Side-chain changes in an antibody Fv modelled against an MmcQ/YjbR family DNA-binding protein

Target sequence: MSRELVNEICAAQPGAEWSDPWGGGHDCWKIGGKTFAVTGAVGTHVSVKTDSVEMAEFLIETGVAERAAYLHRSWVALPLDSAPDELAHRIRHSYRLVRGALPKKVQATLPSL

Starting Fv, with heavy (HC) and light (LC) chains each numbered sequentially: VH: QVQLVQSGAEVKKPGSSVKVSCKASGGTLYKYIISWVRQAPGQGLEWMGWIMPSEVLKNYAQKFQGRVIITADESSNTAYMELNSLKSEDTAVYYCAKPNFRLIVSSSDNKKEEEEIWGQGTMVTVSS VL: DIVLTQTPLSLPVSLGDQASISCRSSQSVLNSFGSSRLHWYLQKPGQSPKLLIYKVSNRASGVPDRFSGSGSGTDFTLKISRVEAEDLGVYFCSQVGLGFRITFGAGTKLELK

The predicted pose of the binder on its target:
Amino acid sequence: MSRELVNEICAAQPGAEWSDPWGGGHDCWKIGGKTFAVTGAVGTHVSVKTDSVEMAEFLIETGVAERAAYLHRSWVALPLDSAPDELAHRIRHSYRLVRGALPKKVQATLPSL
Amino acid sequence: QVQLVQSGAEVKKPGSSVKVSCKASGGTLYKYIISWVRQAPGQGLEWMGWIMPSEVLKNYAQKFQGRVIITADESSNTAYMELNSLKSEDTAVYYCAKPNFRLIVSSSDNKKEEEEIWGQGTMVTVSS
Amino acid sequence: DIVLTQTPLSLPVSLGDQASISCRSSQSVLNSFGSSRLHWYLQKPGQSPKLLIYKVSNRASGVPDRFSGSGSGTDFTLKISRVEAEDLGVYFCSQVGLGFRITFGAGTKLELK
């Protein structure tokens, strides 16, 4: 249910592509070939990018999120049982950060926001 | 360069509510933490809560949980603190403040520091 | 919440004296990222508090070098090597804890004898 909600939010992002969970059970969502959200095989959290290491630490210290294992320190892991609005906000923000960092040529090939 | 300007003094009766405004100029408050602190006459400082609008996050001091509501309005660039069920003990100067975010998080040693800014304070007097 | 105990509550001085103010926390202020967010503020009569020292020992912009902060764990000290008239007022220690919850010491009034 909560995992399904996360996947619905991710799928709704313009040009978002689902990627095969190598090793089974992963949901990896990409824009322009770059990941913006990952739910691992254990399936208790979704990992998303934040603006900075400082923002990630802030979110962890407030209790909203946890350290995202195996990802850069600017990423955080959100519990799948977080409020739907919280999940949507953070997934959409991650999507926009990752999309905005793509080469301009790549961005021009993507659906409009 | 950011400045915080608060609403004027208020006199209130016990049992009523007060809503203090904190308007930012010289920058948008939407991406900042805005903290509220009060000081009763001749007393120390007491943190009430904070809001970070861009992150859709807020937190309240336990003493004020259930009585305080902190909000922000992006279009007017204004934060608000509302305190309900006023008592005479709530007579105080109420401050809003914008802390330097990079100084309050752990990992940053970035020397490009925004200055911590305090509003001028709003006196709220609760008397019967 | 962490309780901060300041001593003394009143510190009468002559100009040119050295002054020392203690702040003791009820538990360690060290967070999970290795930072002690123990700060000092000065409030002059009729003014808002102003940040003086942040993260134990760092002077805020424009703060003279006669001010110094030190300490670790639960015990922290603010020192003024030579008190000047502009230094009179109330000094507060504060800490920023989990959830970015803030507490303040009761204050130390630095005043002329």

All structures and effects described here come from structure prediction, and none has been measured.

1. The first change is HC Arg102→Tyr in CDR-H3, where the arginine forms a salt bridge with the target's Glu54. In silico, affinity improves over the starting design, and this variant becomes the baseline. The tyrosine packs against Glu54, suggesting that a broad ring alongside this helical glutamate can serve better than an opposite charge.

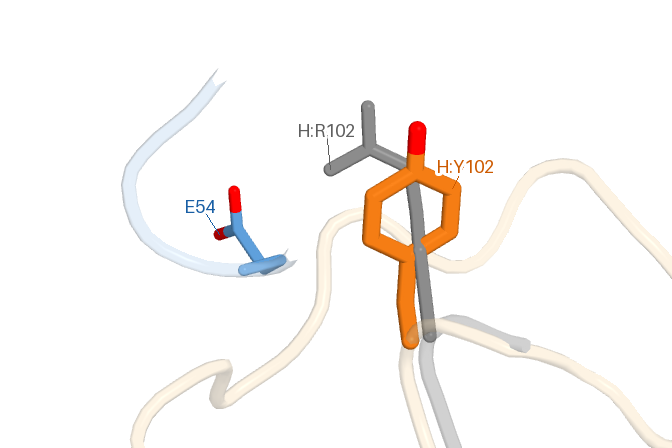
HC Arg102→Tyr beside target Glu54, with the old side chain in gray, the new one in orange and target residues in blue. Here and below, any dashes link polar atoms that lie close in one sampled model; the text goes by what most predictions agree on, which may be fewer bonds.

2. HC Leu57→Pro replaces a CDR-H2 leucine that rests on Val64 in a target loop. The change is predicted to be affinity-reducing and is dropped. Proline touches target Thr62 and Val64, but HC Glu55 loses its packing on Met55 and its backbone hydrogen bond to Arg90. Contacts around target Glu54 also rearrange. Proline's constrained backbone may displace the neighbouring part of CDR-H2.

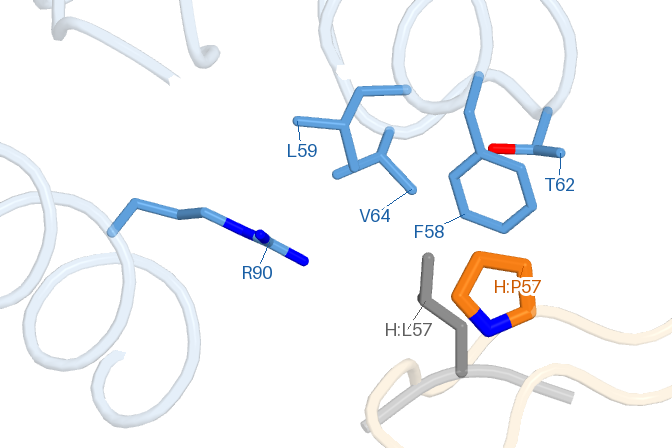
HC Leu57→Pro with target Phe58, Leu59, Thr62, Val64 and Arg90.

3. Two CDR-L1 changes come together, LC Phe33→Lys and LC Arg37→Asn. The phenylalanine lies across target Glu57, Ile60 and Glu61, and the arginine pairs with Glu61. This variant is expected to bind less well, so the baseline stands. Lysine forms a salt bridge with Glu57 but leaves Ile60 and Glu61, asparagine makes no lasting contact, and LC Asn31 loses its hydrogen bond to Glu61. The new charge pair apparently cannot repay these combined losses.

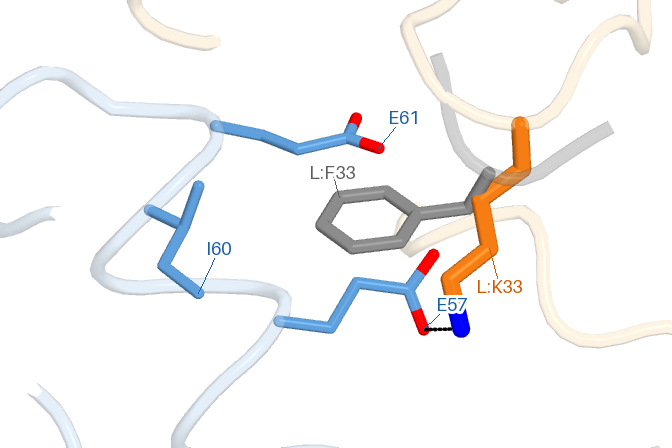
LC Phe33→Lys with target Glu57, Ile60 and Glu61.

4. HC Ile33→Arg in CDR-H1 accompanies HC Glu55→Asp in CDR-H2. The isoleucine packs on target Phe58, while the glutamate touches Met55 and holds Arg90 through a salt bridge and a backbone hydrogen bond. Computed binding is far weaker, and both changes are discarded. The model cannot place this variant reliably, so its contacts are unknown. A charge against Phe58 or a shorter reach toward Arg90 could each be responsible.

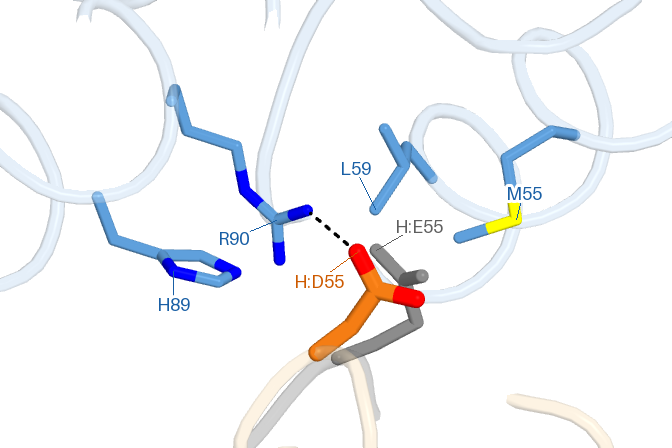
HC Glu55→Asp with target Met55, Leu59, His89 and Arg90.

5. HC Ile104→Tyr alters a CDR-H3 residue with no stable target contact, and LC Leu98→Phe alters a CDR-L3 residue that only grazes target Glu61. The modelled complex binds more tightly than the baseline, and both changes are carried forward. The tyrosine stays clear of the target, while the phenylalanine covers Glu61, Thr62 and Gly63 at the end of the helix. LC Ser32 replaces LC Asn31 as a hydrogen-bond partner of Glu61, and HC Ser108 leaves Glu54. The wider packing is a plausible cause, though neither change is tested alone.

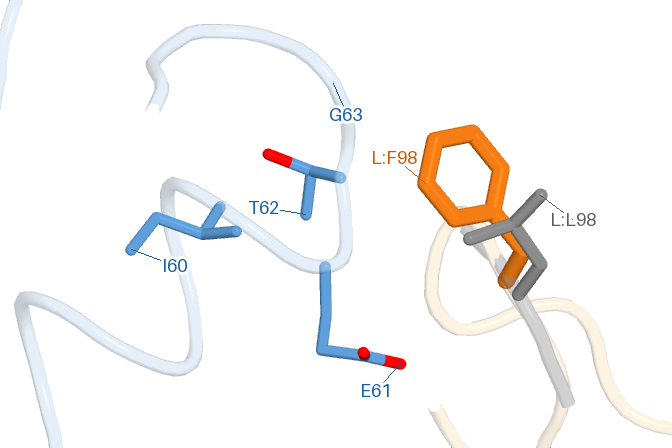
LC Leu98→Phe with target Ile60, Glu61, Thr62 and Gly63.

6. HC Ser106→Asn in CDR-H3 is combined with LC Phe33→Trp. The serine makes a backbone hydrogen bond to target Glu57, and the phenylalanine spans Glu57, Ile60 and Glu61. In silico, affinity declines, and the baseline is retained. Asparagine preserves the backbone bond, but tryptophan reaches only Ile60 and Glu61. LC Asn31 and LC Ser32 lose their contacts with Glu61, and LC Phe98 leaves Thr62. The larger ring may unsettle these neighbours, although the asparagine could also contribute.

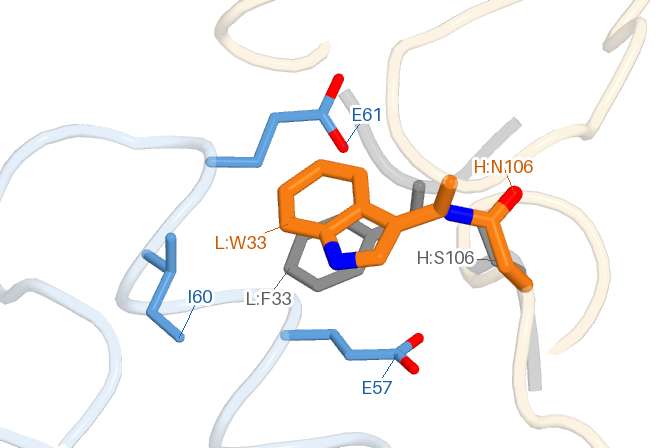
LC Phe33→Trp and HC Ser106→Asn with target Glu57, Ile60 and Glu61.

7. HC Leu57→Phe returns to the leucine that packs on target Val64. The prediction marks it as strongly affinity-reducing, and leucine stays. Like proline, phenylalanine touches both Thr62 and Val64, so the contacts do not explain the large loss. The two results suggest that this site depends on leucine's particular shape.

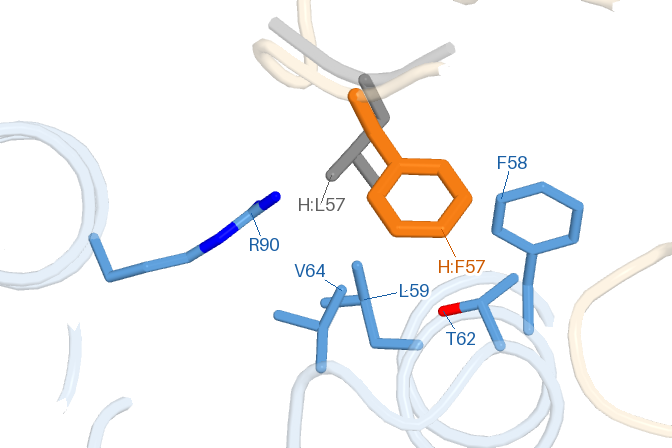
HC Leu57→Phe with target Phe58, Leu59, Thr62, Val64 and Arg90.

8. HC Glu55→Pro removes the glutamate that engages target Met55 and Arg90 while lying near the like-charged Asp51. The variant is predicted to bind worse and is set aside. Proline packs on His89 and Arg90 without the salt bridge or backbone hydrogen bond, and LC Phe98 loses touch with Thr62. The polar links to Arg90 seem to outweigh any repulsion from Asp51.

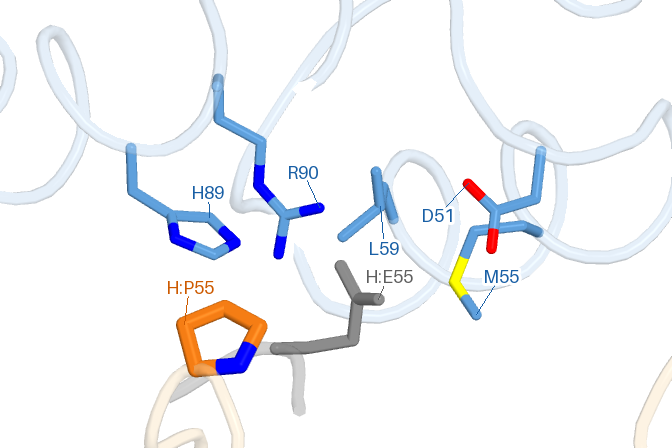
HC Glu55→Pro with target Asp51, Met55, Leu59, His89 and Arg90.

9. HC Met52→Phe and HC Val56→Leu both lie in CDR-H2, where the methionine packs on target Met55 and Phe58 and the valine on His89. The computation gives tighter binding, and the pair enters the baseline. Both new residues keep the same partners, and HC Ser106 gains a further hydrogen bond to target Glu57. The larger hydrophobic side chains may fill the interface more completely, but their shares cannot be separated.

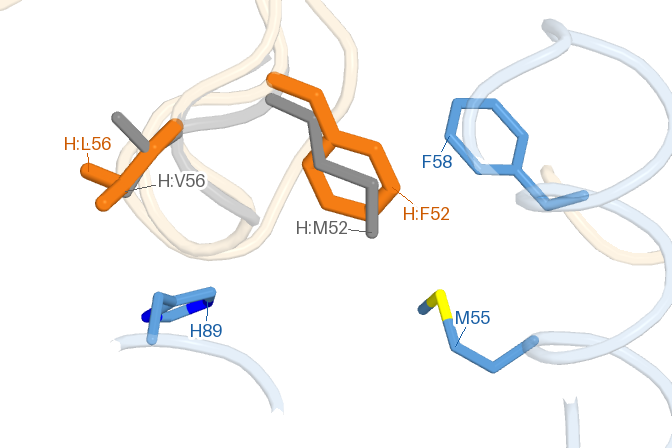
HC Met52→Phe and HC Val56→Leu with target Met55, Phe58 and His89.

10. HC Phe101→Trp in CDR-H3 is paired with LC Phe98→Ile. The first ring lies on target Glu54, Met55 and Phe58, and the second on Glu61, Thr62 and Gly63. The modelled complex binds less tightly than the baseline, and neither change is kept. Tryptophan retains all its predecessor's partners, whereas isoleucine merely brushes Glu61. HC Val105 also leaves Glu57, and HC Ser108 returns to Glu54. Isoleucine's resemblance to the original leucine supports a need for a ring at LC 98, without clearing the tryptophan.

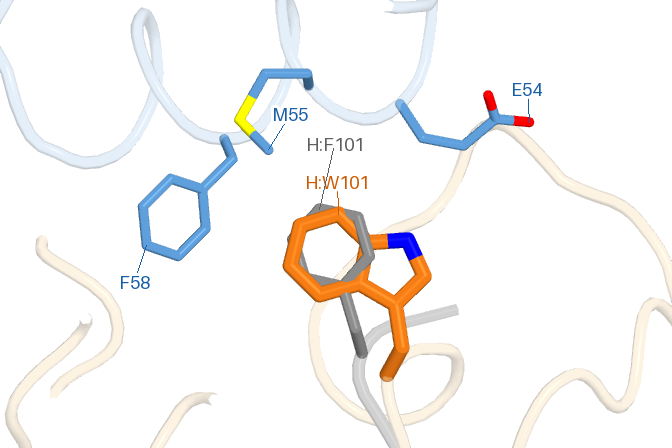
HC Phe101→Trp with target Glu54, Met55 and Phe58.

11. HC Leu56→Ile shifts the branch point of the side chain resting on target His89. In silico, affinity is on par with the baseline, which keeps leucine. Isoleucine also packs on His89, so this contact appears to tolerate either shape.

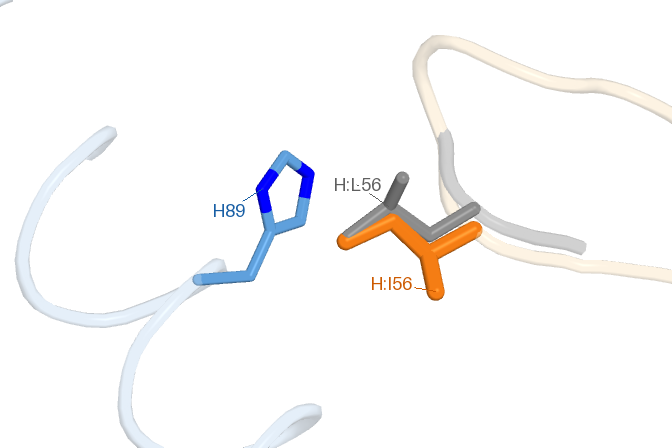
HC Leu56→Ile beside target His89.

12. HC Glu55→Gln neutralizes the partner of target Arg90, while LC Asn31→Gln lengthens a CDR-L1 residue that packs on Glu61. The pair is predicted to be strongly affinity-reducing and is not adopted. HC Gln55 still touches Met55 and hydrogen-bonds to Arg90, but the salt bridge is gone, and LC Gln31 has no persistent contact. HC Val105 and HC Ser106 both release Glu57, despite new contacts from HC Ser106 to Glu54 and LC Gly99 to Glu61. As with proline, the missing charge probably matters, though it cannot be assigned the whole loss.

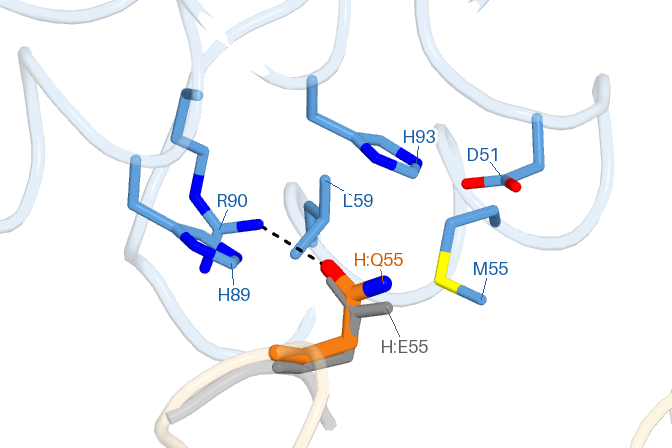
HC Glu55→Gln with target Asp51, Met55, His89 and Arg90.

13. HC Glu115→Phe replaces a CDR-H3 residue that makes no steady contact with the target. The variant is expected to bind about the same, and the baseline is unchanged. Phenylalanine also stays out of reach, which probably explains why so different a side chain matters so little.

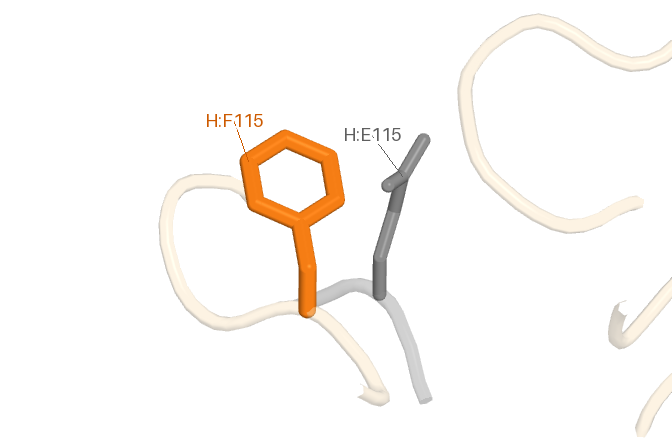
HC Glu115→Phe, with no target residue near enough to be drawn.

14. HC Phe52→Asn puts a small polar group in place of the ring on target Met55 and Phe58. Computed binding is weaker, and phenylalanine is retained. Asparagine touches Phe58 but loses Met55, while HC Ser108 gains packing on Glu54. This nonpolar patch seems to need a side chain large enough to cover both residues, as methionine and phenylalanine do.

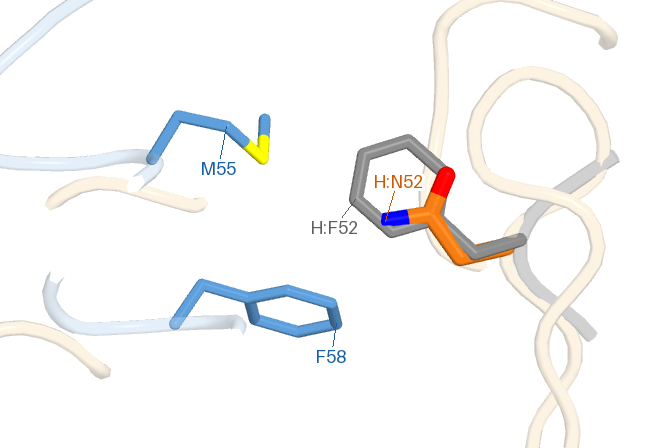
HC Phe52→Asn with target Met55 and Phe58.

The best design is variant 9, which carries HC Met52→Phe, HC Val56→Leu, HC Arg102→Tyr, HC Ile104→Tyr and LC Leu98→Phe. Its interface is modelled with confidence, and it is predicted to bind far better than the starting Fv.

Final sequence: VH: QVQLVQSGAEVKKPGSSVKVSCKASGGTLYKYIISWVRQAPGQGLEWMGWIFPSELLKNYAQKFQGRVIITADESSNTAYMELNSLKSEDTAVYYCAKPNFYLYVSSSDNKKEEEEIWGQGTMVTVSS VL: DIVLTQTPLSLPVSLGDQASISCRSSQSVLNSFGSSRLHWYLQKPGQSPKLLIYKVSNRASGVPDRFSGSGSGTDFTLKISRVEAEDLGVYFCSQVGFGFRITFGAGTKLELK

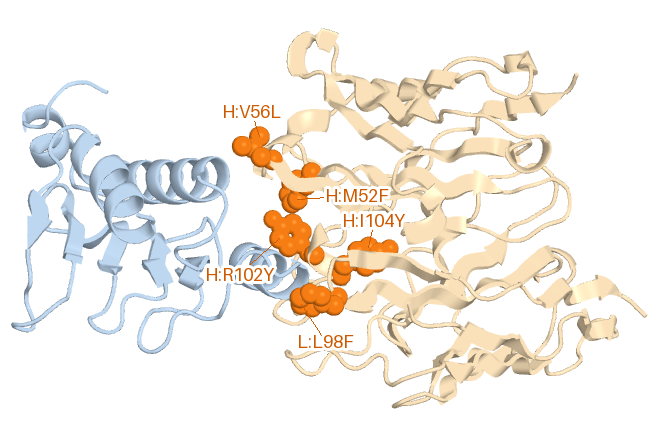
The final complex, with the target in pale blue, the binder in pale orange and side chains that differ from the start as orange spheres.

The predictions favor hydrophobic, largely aromatic cover along the target helix from Glu54 to Thr62. Target Phe58 is surrounded by HC Ile33, HC Trp50, HC Phe52, HC Phe101 and LC Phe100, with HC Phe52 and HC Phe101 also covering Met55. Rings suit even the acidic residues, with HC Tyr102 on Glu54, LC Phe33 across Glu57 and Glu61, and LC Phe98 over Glu61 and the helix end. Target Val64 is best met by leucine at HC 57, while His89 accepts leucine or isoleucine at HC 56.

The favored designs also keep the polar anchors: HC Glu55 with target Arg90, HC Ser106 and HC Ser107 with Glu57, and LC Ser32, LC Arg37 and the LC Gly99 backbone with Glu61. The predictions disfavor proline at HC 55 or HC 57, phenylalanine at HC 57 and a small polar residue at HC 52. Less certainly, because these changes come in pairs, they argue against a charge at HC 33, a shorter or neutral substitute for HC Glu55, tryptophan at LC 33 or HC 101, and any loosening of the light chain's hold on Glu61.